# A nanobody against a cyanobacterial response regulator

The starting design is a 116-residue nanobody (VHH) with no well-defined predicted position on its target, a response regulator from Cyanophyceae, or possibly one domain of it. All structures and effects on binding described here are computed, with none measured in an experiment.

Target sequence: MITVLVIEDNLDFQKVLVTWLYLENFFVLTAENGAVGLQMIRTEQPDMVLCDLHMPILNGMSLLKLIRQEPKIASTFFFIMTAGCEDAAYQEAQRYRVDGWIDKSRIWERIPEIIAGRFR

Starting nanobody: QVQLVESGGGLVRTGGSLRLSCAASGSLSDEFVVKWYRQAPGLQREWIATISDLRPPKYASSVEGRFTGSRENEETVYLYLNNLEPEDTAVYYCEVFDVDRLERYWGQGTQVTVSS

A model of the two together, with the target as the first chain:
Amino acid sequence: MITVLVIEDNLDFQKVLVTWLYLENFFVLTAENGAVGLQMIRTEQPDMVLCDLHMPILNGMSLLKLIRQEPKIASTFFFIMTAGCEDAAYQEAQRYRVDGWIDKSRIWERIPEIIAGRFR
Amino acid sequence: QVQLVESGGGLVRTGGSLRLSCAASGSLSDEFVVKWYRQAPGLQREWIATISDLRPPKYASSVEGRFTGSRENEETVYLYLNNLEPEDTAVYYCEVFDVDRLERYWGQGTQVTVSS
């Protein structure tokens, strides 16, 4: 069973995404900000992380940088979700080896593609 | 705190039928998802069915056509087990996801034993 951590501060979107993932037979963990998300990555070692770019406390870019610098979690399968075009943030995420960049409007088609490519 | 109770298990002959139920002891939101799992001795827990108002029911290939889930109300879901085989012998569990609360609840399981 694949474990997905959703890090998202918008609780309405989190509910929709988590419900969808639950219906697709994933085990789902949630965090409302990057600081909680970081602690959960350390303790739960999820198979996949879906993290919003813009969040209070610790944003998605800062979280990506932190996990890539911590040896035990540096290889975390980590995706950034965004609602818009953010070229500079995209280039920065590439430098920190983000595993993917997901437009929230296309997330329902992107997640199955990602799973099929990685977990078969 | 919501607690789930599975019931309806028992001993049945090959080809027999059982009706399992998953009942909540507290209030659930109007929208919830039920999953059924089973665990045979010495094996990992296996997903077998997903029942919700959001989508048509889904079944694992091992039980499709033989098992049917239905939602009775906000507090009870049934799983009809038909044409049972010895390989269906397991403890059956329900898990409920409350959509509005984003909470999951688990039952303790009910034993199904299918004799040859």
């Amino acid at each position: 069973m694949i474990t997905v951590l959703v890090i998202e501060d918008n609780l309405d979107f989190q509910k929709v995404l988590v419900t969808w993932l639950y219906l697709e037979n994933f085990f789902v963990l949630t965090a409302e900000n990057g600081a909680v998300g970081l602690q959960m990555i350390r303790t739960e070692q999820p198979d996949m992380v879906l993290c919003d770019l813009h969040m209070p406390i610790l944003n998605g870019m800062s979280l990506l940088k932190l996990i890539r610098q911590e040896p035990k979690i540096a290889s975390t399968f980590f995706f950034i979700m965004t609602a818009g075009c953010e070229d500079a943030a995209y280039q920065e995420a590439q430098r920190y080896r983000v595993d993917g960049w997901i437009d929230k409007s296309r997330i329902w088609e992107r997640i199955p593609e990602i799973i099929a490519g990685r977990f078969r | 705190q919501v607690q789930l109770v599975e019931s309806g298990g028992g001993l049945v002959r090959t080809g027999g039928s059982l009706r399992l139920s998953c009942a909540a002891s507290g209030s659930l939101s109007d929208e919830f998802v039920v999953k059924w799992y089973r665990q045979a001795p010495g094996l990992q827990r296996e997903w077998i069915a997903t029942i919700s108002d959001l989508r048509p029911p889904k079944y694992a290939s091992s039980v499709e056509g033989r098992f049917t889930g239905s939602r009775e109300n906000e507090e009870t879901v049934y799983l009809y087990l038909n044409n049972l085989e010895p390989e269906d012998t397991a403890v059956y569990y329900c898990e409920v996801f409350d959509v509005d609360r984003l909470e999951r609840y688990w039952g303790q399981g009910t034993q199904v034993t299918v004799s040859s």

Residues are numbered sequentially along each chain, so nanobody positions do not follow an antibody numbering scheme. Each design is made from the best design so far and compared with it.

## CDR2 and CDR3 along the target helix

The first design combines Arg55 to Phe in CDR2 with Arg104 to Lys in CDR3, and the predicted effect is positive. The nanobody now settles into a defined pose. Its Phe55 lies against the target's Val16, Thr19, Trp20 and Leu23, while its Lys104 rests on the target's Tyr22. The helical patch under Phe55 is largely nonpolar and plausibly suits an aromatic ring better than a charged arginine. Because the substitutions arrive together, neither can be given the credit alone. Both are carried forward in what becomes the best design so far.

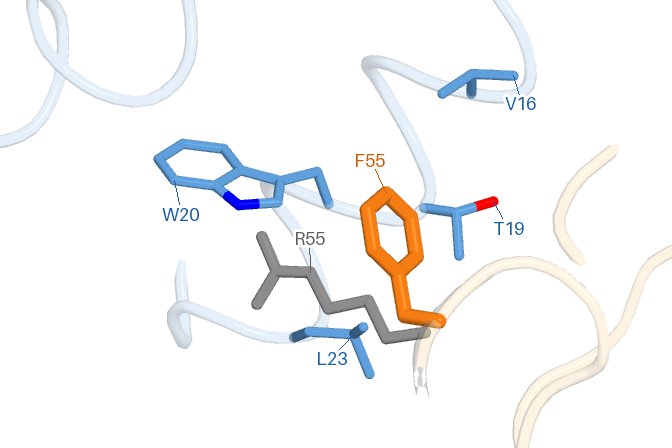
Arg55 to Phe beside the target's Val16, Thr19, Trp20 and Leu23, with the old binder laid onto the new pose, the old side chain in gray, the new one in orange and target residues in blue. Each close-up shows one of several predicted models, with close polar atoms joined by dashes; the discussion ignores those that don't recur across predictions.

Changing Phe97 to Ile in CDR3 brings a large predicted loss. Phe97 packs against the target's Tyr22, and with isoleucine there the nanobody can no longer be placed reliably. Isoleucine is also hydrophobic, but it is shorter and branches close to the backbone, so it probably cannot reproduce the contact that a flat ring makes with tyrosine. Phe97 stays.

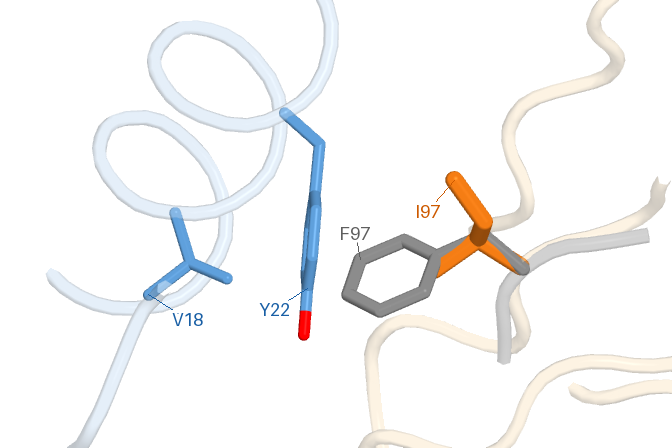
Phe97 to Ile, shown with the target's Val18 and Tyr22.

With Val99 to Gln, also in CDR3, the modelled interaction gets much weaker. Valine sits against the target's Lys15 and Val18, whereas the glutamine design has no dependable pose. A longer side chain ending in a polar amide seems a poor replacement for a compact nonpolar one so close to the helix, and the substitution is dropped.

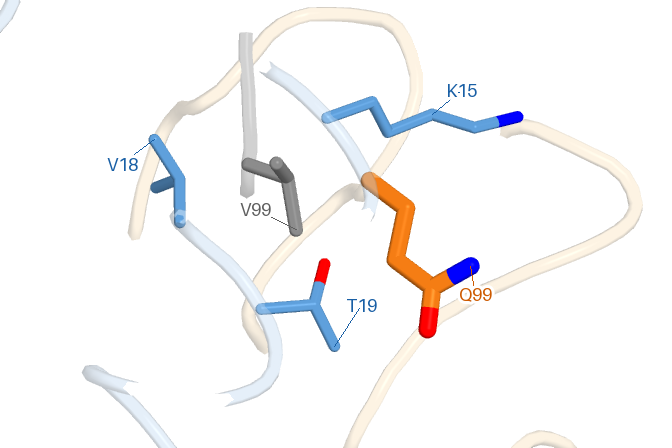
Val99 to Gln near Lys15, Val18 and Thr19 of the target.

Phe97 to Trp underperforms by a wide margin in silico. The contact with the target's Tyr22 gives way to an uncertain placement of the whole nanobody. Tryptophan keeps the aromatic character but adds bulk. Taken with the isoleucine result, this suggests that the site depends on the particular size and shape of phenylalanine, which is retained.

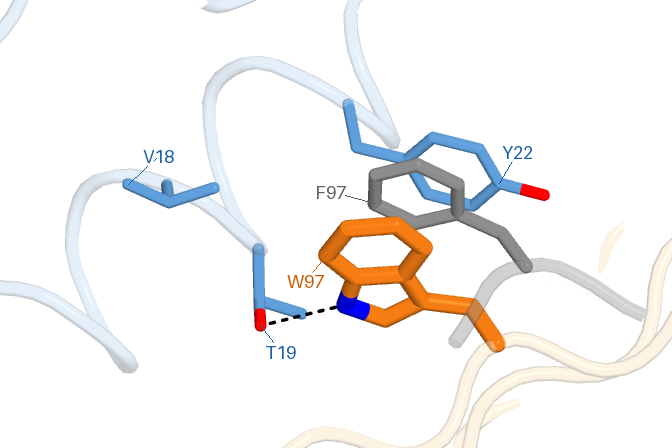
Phe97 to Trp, with target residues Val18, Thr19 and Tyr22.

## Around the target's Lys15

Asp100 to Arg in CDR3 is expected to enhance affinity greatly. The aspartate forms a salt bridge with the target's Lys15. Arginine gives that up and brings a like charge near the lysine, but it packs along Leu11 and Lys15 and donates a hydrogen bond to the backbone of Leu11. Elsewhere in the nanobody, Asp30 of CDR1 takes over the salt bridge to Lys15 and Val99 gains contact with the target's Thr19, while Lys35 loses a hydrogen bond to the target's Asn25.

The likely explanation is that arginine's reach adds contacts while another acidic residue compensates the lysine's charge. An existing salt bridge can therefore be worth trading when a second partner is close by. This design becomes the best design so far.

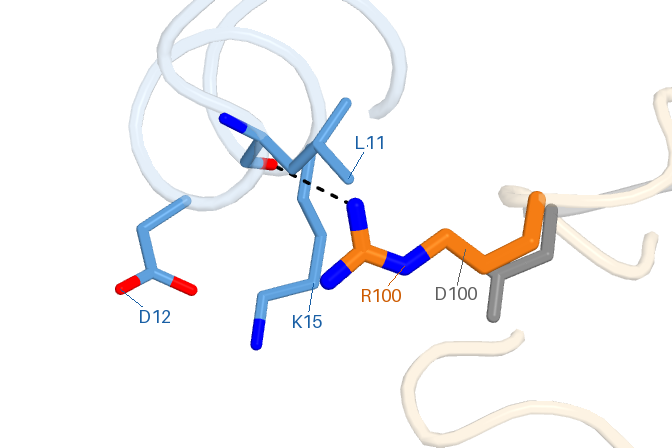
Asp100 to Arg alongside the target's Leu11, Asp12 and Lys15.

For Val99 to Tyr, the predicted effect is strongly negative. Valine by now touches the target's Lys15, Val18 and Thr19, and replacing it leaves the complex without a well-defined arrangement. The much larger ring probably has no room against the helix, so Val99 remains.

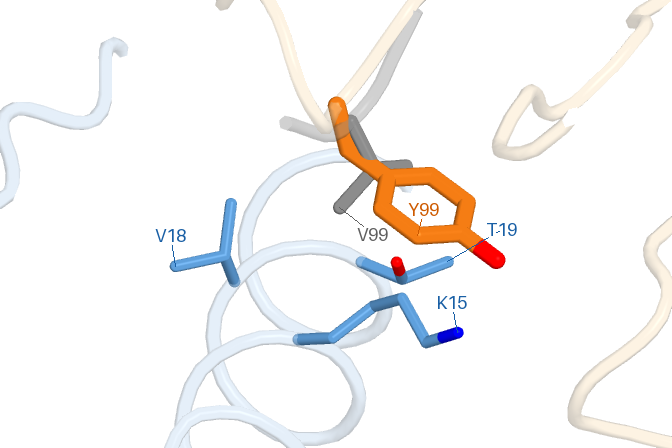
Val99 to Tyr, drawn with Lys15, Val18 and Thr19 of the target.

In CDR1, Glu31 to Trp gives a large predicted loss. Glutamate lies against the target's Lys15, and no reliable pose is found with tryptophan. The substitution removes a negative charge beside the lysine and adds a bulky, rigid ring system, either of which could be responsible. It is not kept.

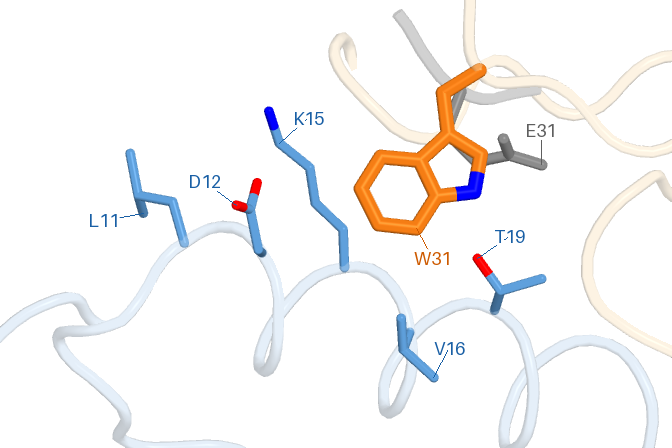
Glu31 to Trp, with the target's Leu11, Asp12, Lys15, Val16 and Thr19.

Glu31 to Asp is expected to reduce affinity. The aspartate still packs against the target's Lys15 and also forms a salt bridge with it, and the nanobody's Phe97 picks up contact with the target's Val18. However, Asp30 loses its own bridge to Lys15, Val99 leaves Thr19, and Arg100 no longer bonds to the Leu11 backbone. The new salt bridge thus only replaces an old one, and the shorter side chain appears to unsettle its neighbors. Since aspartate preserves the charge, the length of Glu31 seems to matter too, and glutamate stays.

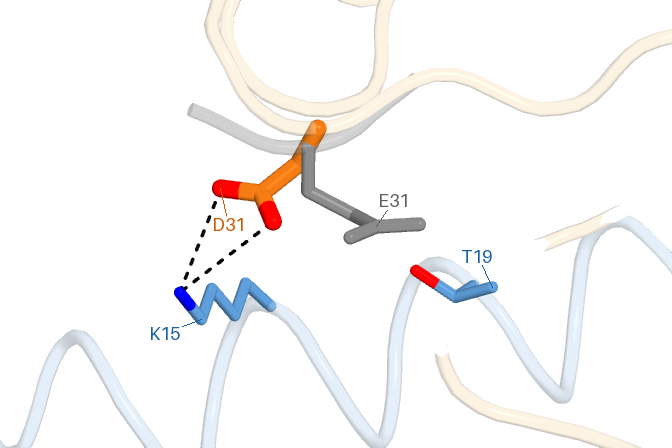
Glu31 to Asp next to the target's Lys15 and Thr19.

## The Tyr22 side and the CDR3 loop

When CDR1 receives Val33 to Arg, the modelled interaction gets far weaker. Val33 rests on the target's Tyr22 and Leu23, while the arginine design has no settled position. A long, charged side chain is probably hard to accommodate on this nonpolar surface, where it would also lose access to water. Valine is retained.

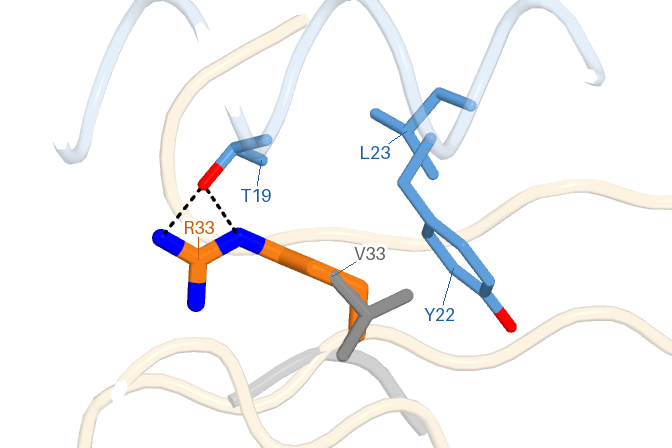
Val33 to Arg, shown with target residues Thr19, Tyr22 and Leu23.

Lys104 to Gln in CDR3 leaves predicted affinity essentially unchanged. Lysine packs against the target's Tyr22, and glutamine forms a hydrogen bond with that residue instead. The two contacts appear to be of similar value, which suggests that a positive charge is not required here. With no clear advantage to the substitution, the best design so far keeps Lys104.

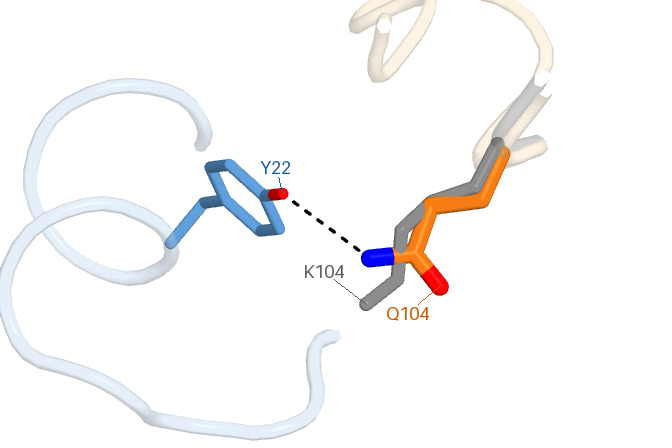
Lys104 to Gln beside the target's Tyr22.

The design carrying Arg100 to Gly underperforms in silico. Arginine's packing on the target's Leu11 and Lys15 disappears, as does its hydrogen bond to the Leu11 backbone, and glycine makes no lasting contact in return. Removing the like charge near Lys15 evidently does not make up for this. The result supports the view that arginine contributes through its own contacts, although glycine may also loosen the loop. Arg100 stays.

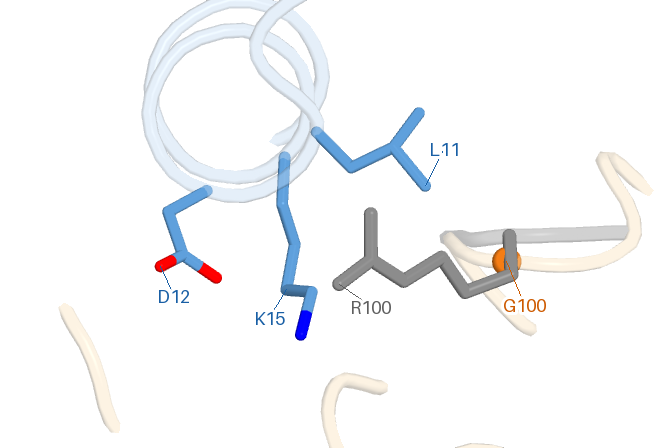
Arg100 to Gly, with Leu11, Asp12 and Lys15 of the target.

Pairing Thr50 to Ser in CDR2 with Phe97 to Gly in CDR3 has a strongly negative predicted effect. Position 50 only grazes the target's Leu23 with either side chain. At position 97, ring packing on the target's Tyr22 is replaced by a hydrogen bond from the glycine backbone. The nanobody's Lys35 gains a hydrogen bond to the Tyr22 backbone and contact with Leu23, and Glu31 replaces Asp30 in the salt bridge to Lys15. Meanwhile, Val99 loses contact with Lys15, and Arg100 loses its bond to Leu11.

Removal of the ring is the likelier cause, given the other results at position 97, but this design does not separate the substitutions. Neither is carried forward.

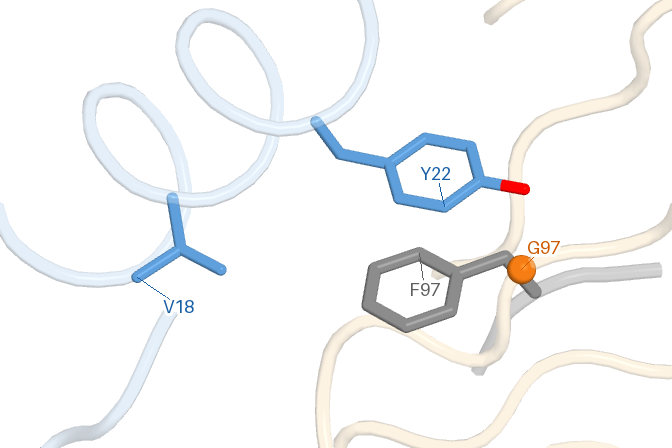
Phe97 to Gly near the target's Val18 and Tyr22.

Val99 to Ser produces a predicted loss. Serine forms a hydrogen bond with the target's Thr19 but gives up valine's packing on Lys15, Val18 and Thr19. Although the nanobody's Phe97 gains contact with Val18, Phe55 comes away from Val16, and Arg100 loses both its packing and its hydrogen bond at Leu11. A small polar side chain apparently fits but supports the surrounding interface less well, so valine is kept.

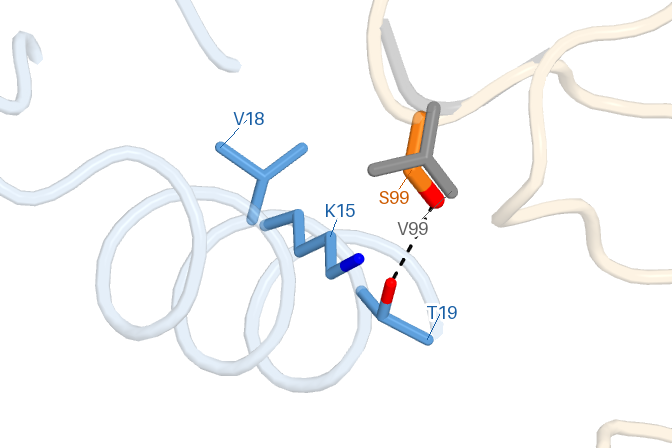
Val99 to Ser, drawn with the target's Lys15, Val18 and Thr19.

Together, Val33 to Trp and Val99 to Gln are expected to reduce affinity sharply. The first valine covers the target's Tyr22 and Leu23, the second covers Lys15, Val18 and Thr19, and with both replaced the pose becomes uncertain. Gln99 has already had this effect alone in an earlier design, so little can be concluded about Trp33 itself. Both substitutions are discarded.

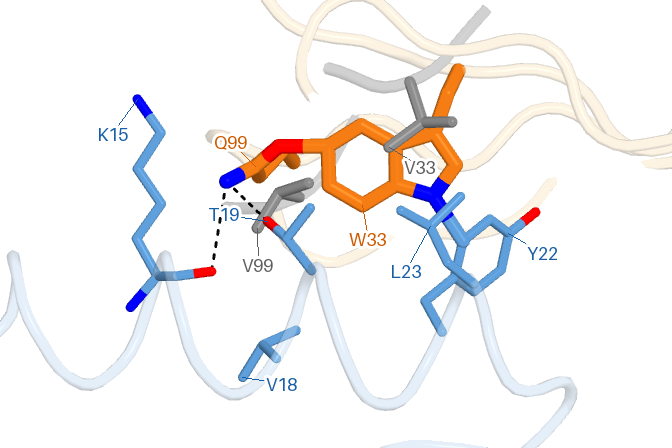
Val99 to Gln and Val33 to Trp, with target residues Lys15, Val18, Thr19, Tyr22 and Leu23.

## The CDR2 edge and the contacts near Thr19

With Ser52 to Asn in CDR2, the design outperforms the best design so far in silico. Serine and asparagine both make only marginal contact with the target's Thr19 and Leu23, so the contacts do not explain the gain. An effect on the shape of the loop is possible but unproven. Asn52 is carried forward.

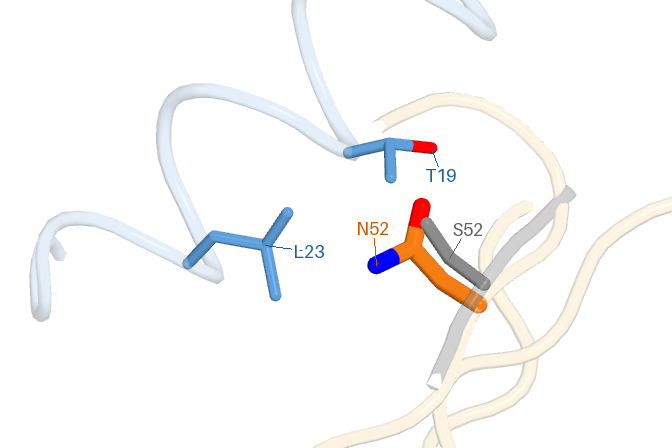
Ser52 to Asn beside Thr19 and Leu23 of the target.

Asp30 to Ser in CDR1, combined with Val99 to Ala in CDR3, leads to a large predicted loss. Ser30 has no persistent contact in place of the salt bridge to the target's Lys15, and Ala99 only brushes Lys15, Val18 and Thr19. The nanobody's Glu31 takes up the bridge to Lys15, and Phe97 gains contact with Val18. Arg100, however, loses its bond to the Leu11 backbone, along with a salt bridge to the target's Asp12 that it makes in the best design so far. Thinner packing and a rearranged charge network may both contribute, and their shares cannot be separated. Neither substitution is kept.

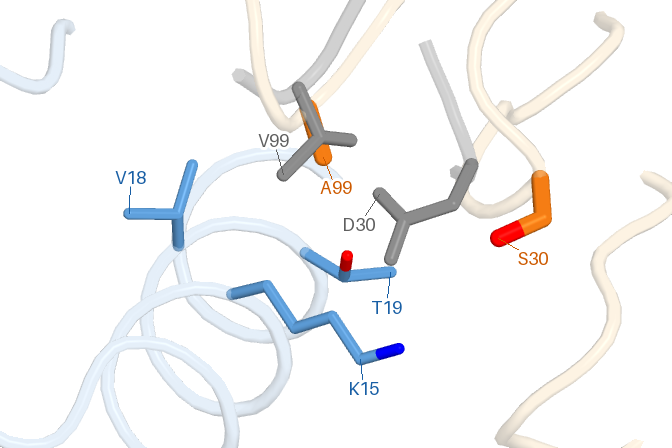
Val99 to Ala and Asp30 to Ser, shown with the target's Lys15, Val18 and Thr19.

After Asn52 to Trp and Phe55 to Gln, both in CDR2, the modelled interaction is much weaker. Asn52 sits at the fringe of the target's Thr19 and Leu23, and Phe55 covers Val16, Thr19, Trp20 and Leu23. With both changed, the nanobody has no reliable placement. Putting a polar amide on the nonpolar patch is a plausible cause, though tryptophan could also crowd the loop. The pair is dropped.

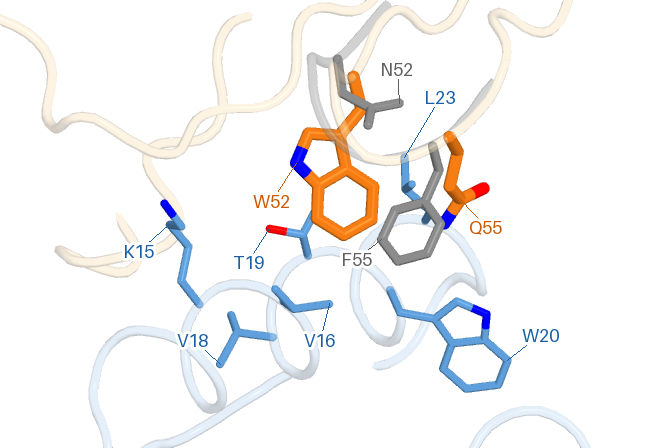
Phe55 to Gln and Asn52 to Trp, with the variant laid onto the earlier design's pose and the target's Lys15, Val16, Val18, Thr19, Trp20 and Leu23 drawn.

## The complete interface

The best design overall carries Ser52 to Asn, Arg55 to Phe, Asp100 to Arg and Arg104 to Lys. It far outperforms the starting nanobody in silico, and its predicted interface is well defined.

Final nanobody: QVQLVESGGGLVRTGGSLRLSCAASGSLSDEFVVKWYRQAPGLQREWIATINDLFPPKYASSVEGRFTGSRENEETVYLYLNNLEPEDTAVYYCEVFDVRRLEKYWGQGTQVTVSS

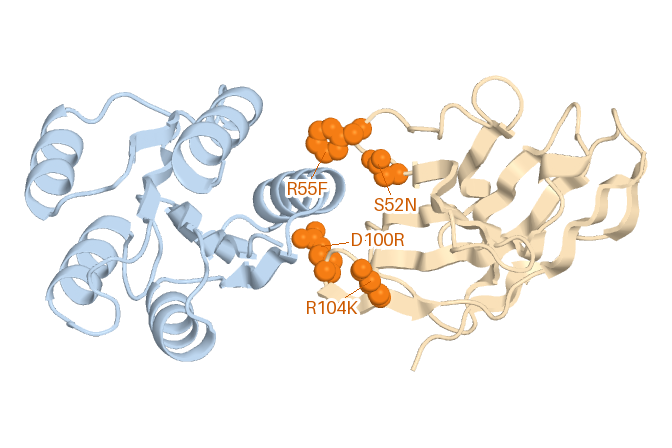
The whole final complex, with the target in pale blue, the nanobody in pale orange and the side chains that differ from the start as orange spheres.

The predictions favor a binder that covers the target's helical surface from Leu11 to Leu23 with closely fitted, mostly nonpolar side chains. They prefer Phe97 against Tyr22, Val99 against Lys15, Val18 and Thr19, and Val33 against Tyr22 and Leu23. Phe55 suits the patch around Val16 and Trp20, although it is never changed alone. Around the target's Lys15 and Asp12, the favored arrangement has acidic Asp30 pairing with the lysine, Glu31 lying alongside it, and Arg100 reaching both Asp12 and the Leu11 backbone.

Position 104 accepts lysine or glutamine, and position 52 does better with asparagine than serine, for reasons that remain unclear. The nanobody's Lys35 and Glu95 also meet Tyr22, Leu54 touches Val16 and Thr19, and Leu102 lies on Leu29 and Thr30 of a target strand, but none of these is varied.

The predictions argue against resizing Phe97, putting bulky or polar residues at position 99, placing a long charged residue at position 33, enlarging or shortening Glu31, and removing the Arg100 side chain. They also disfavor adding a hydrogen bond or salt bridge at the expense of the packing and bonds around it.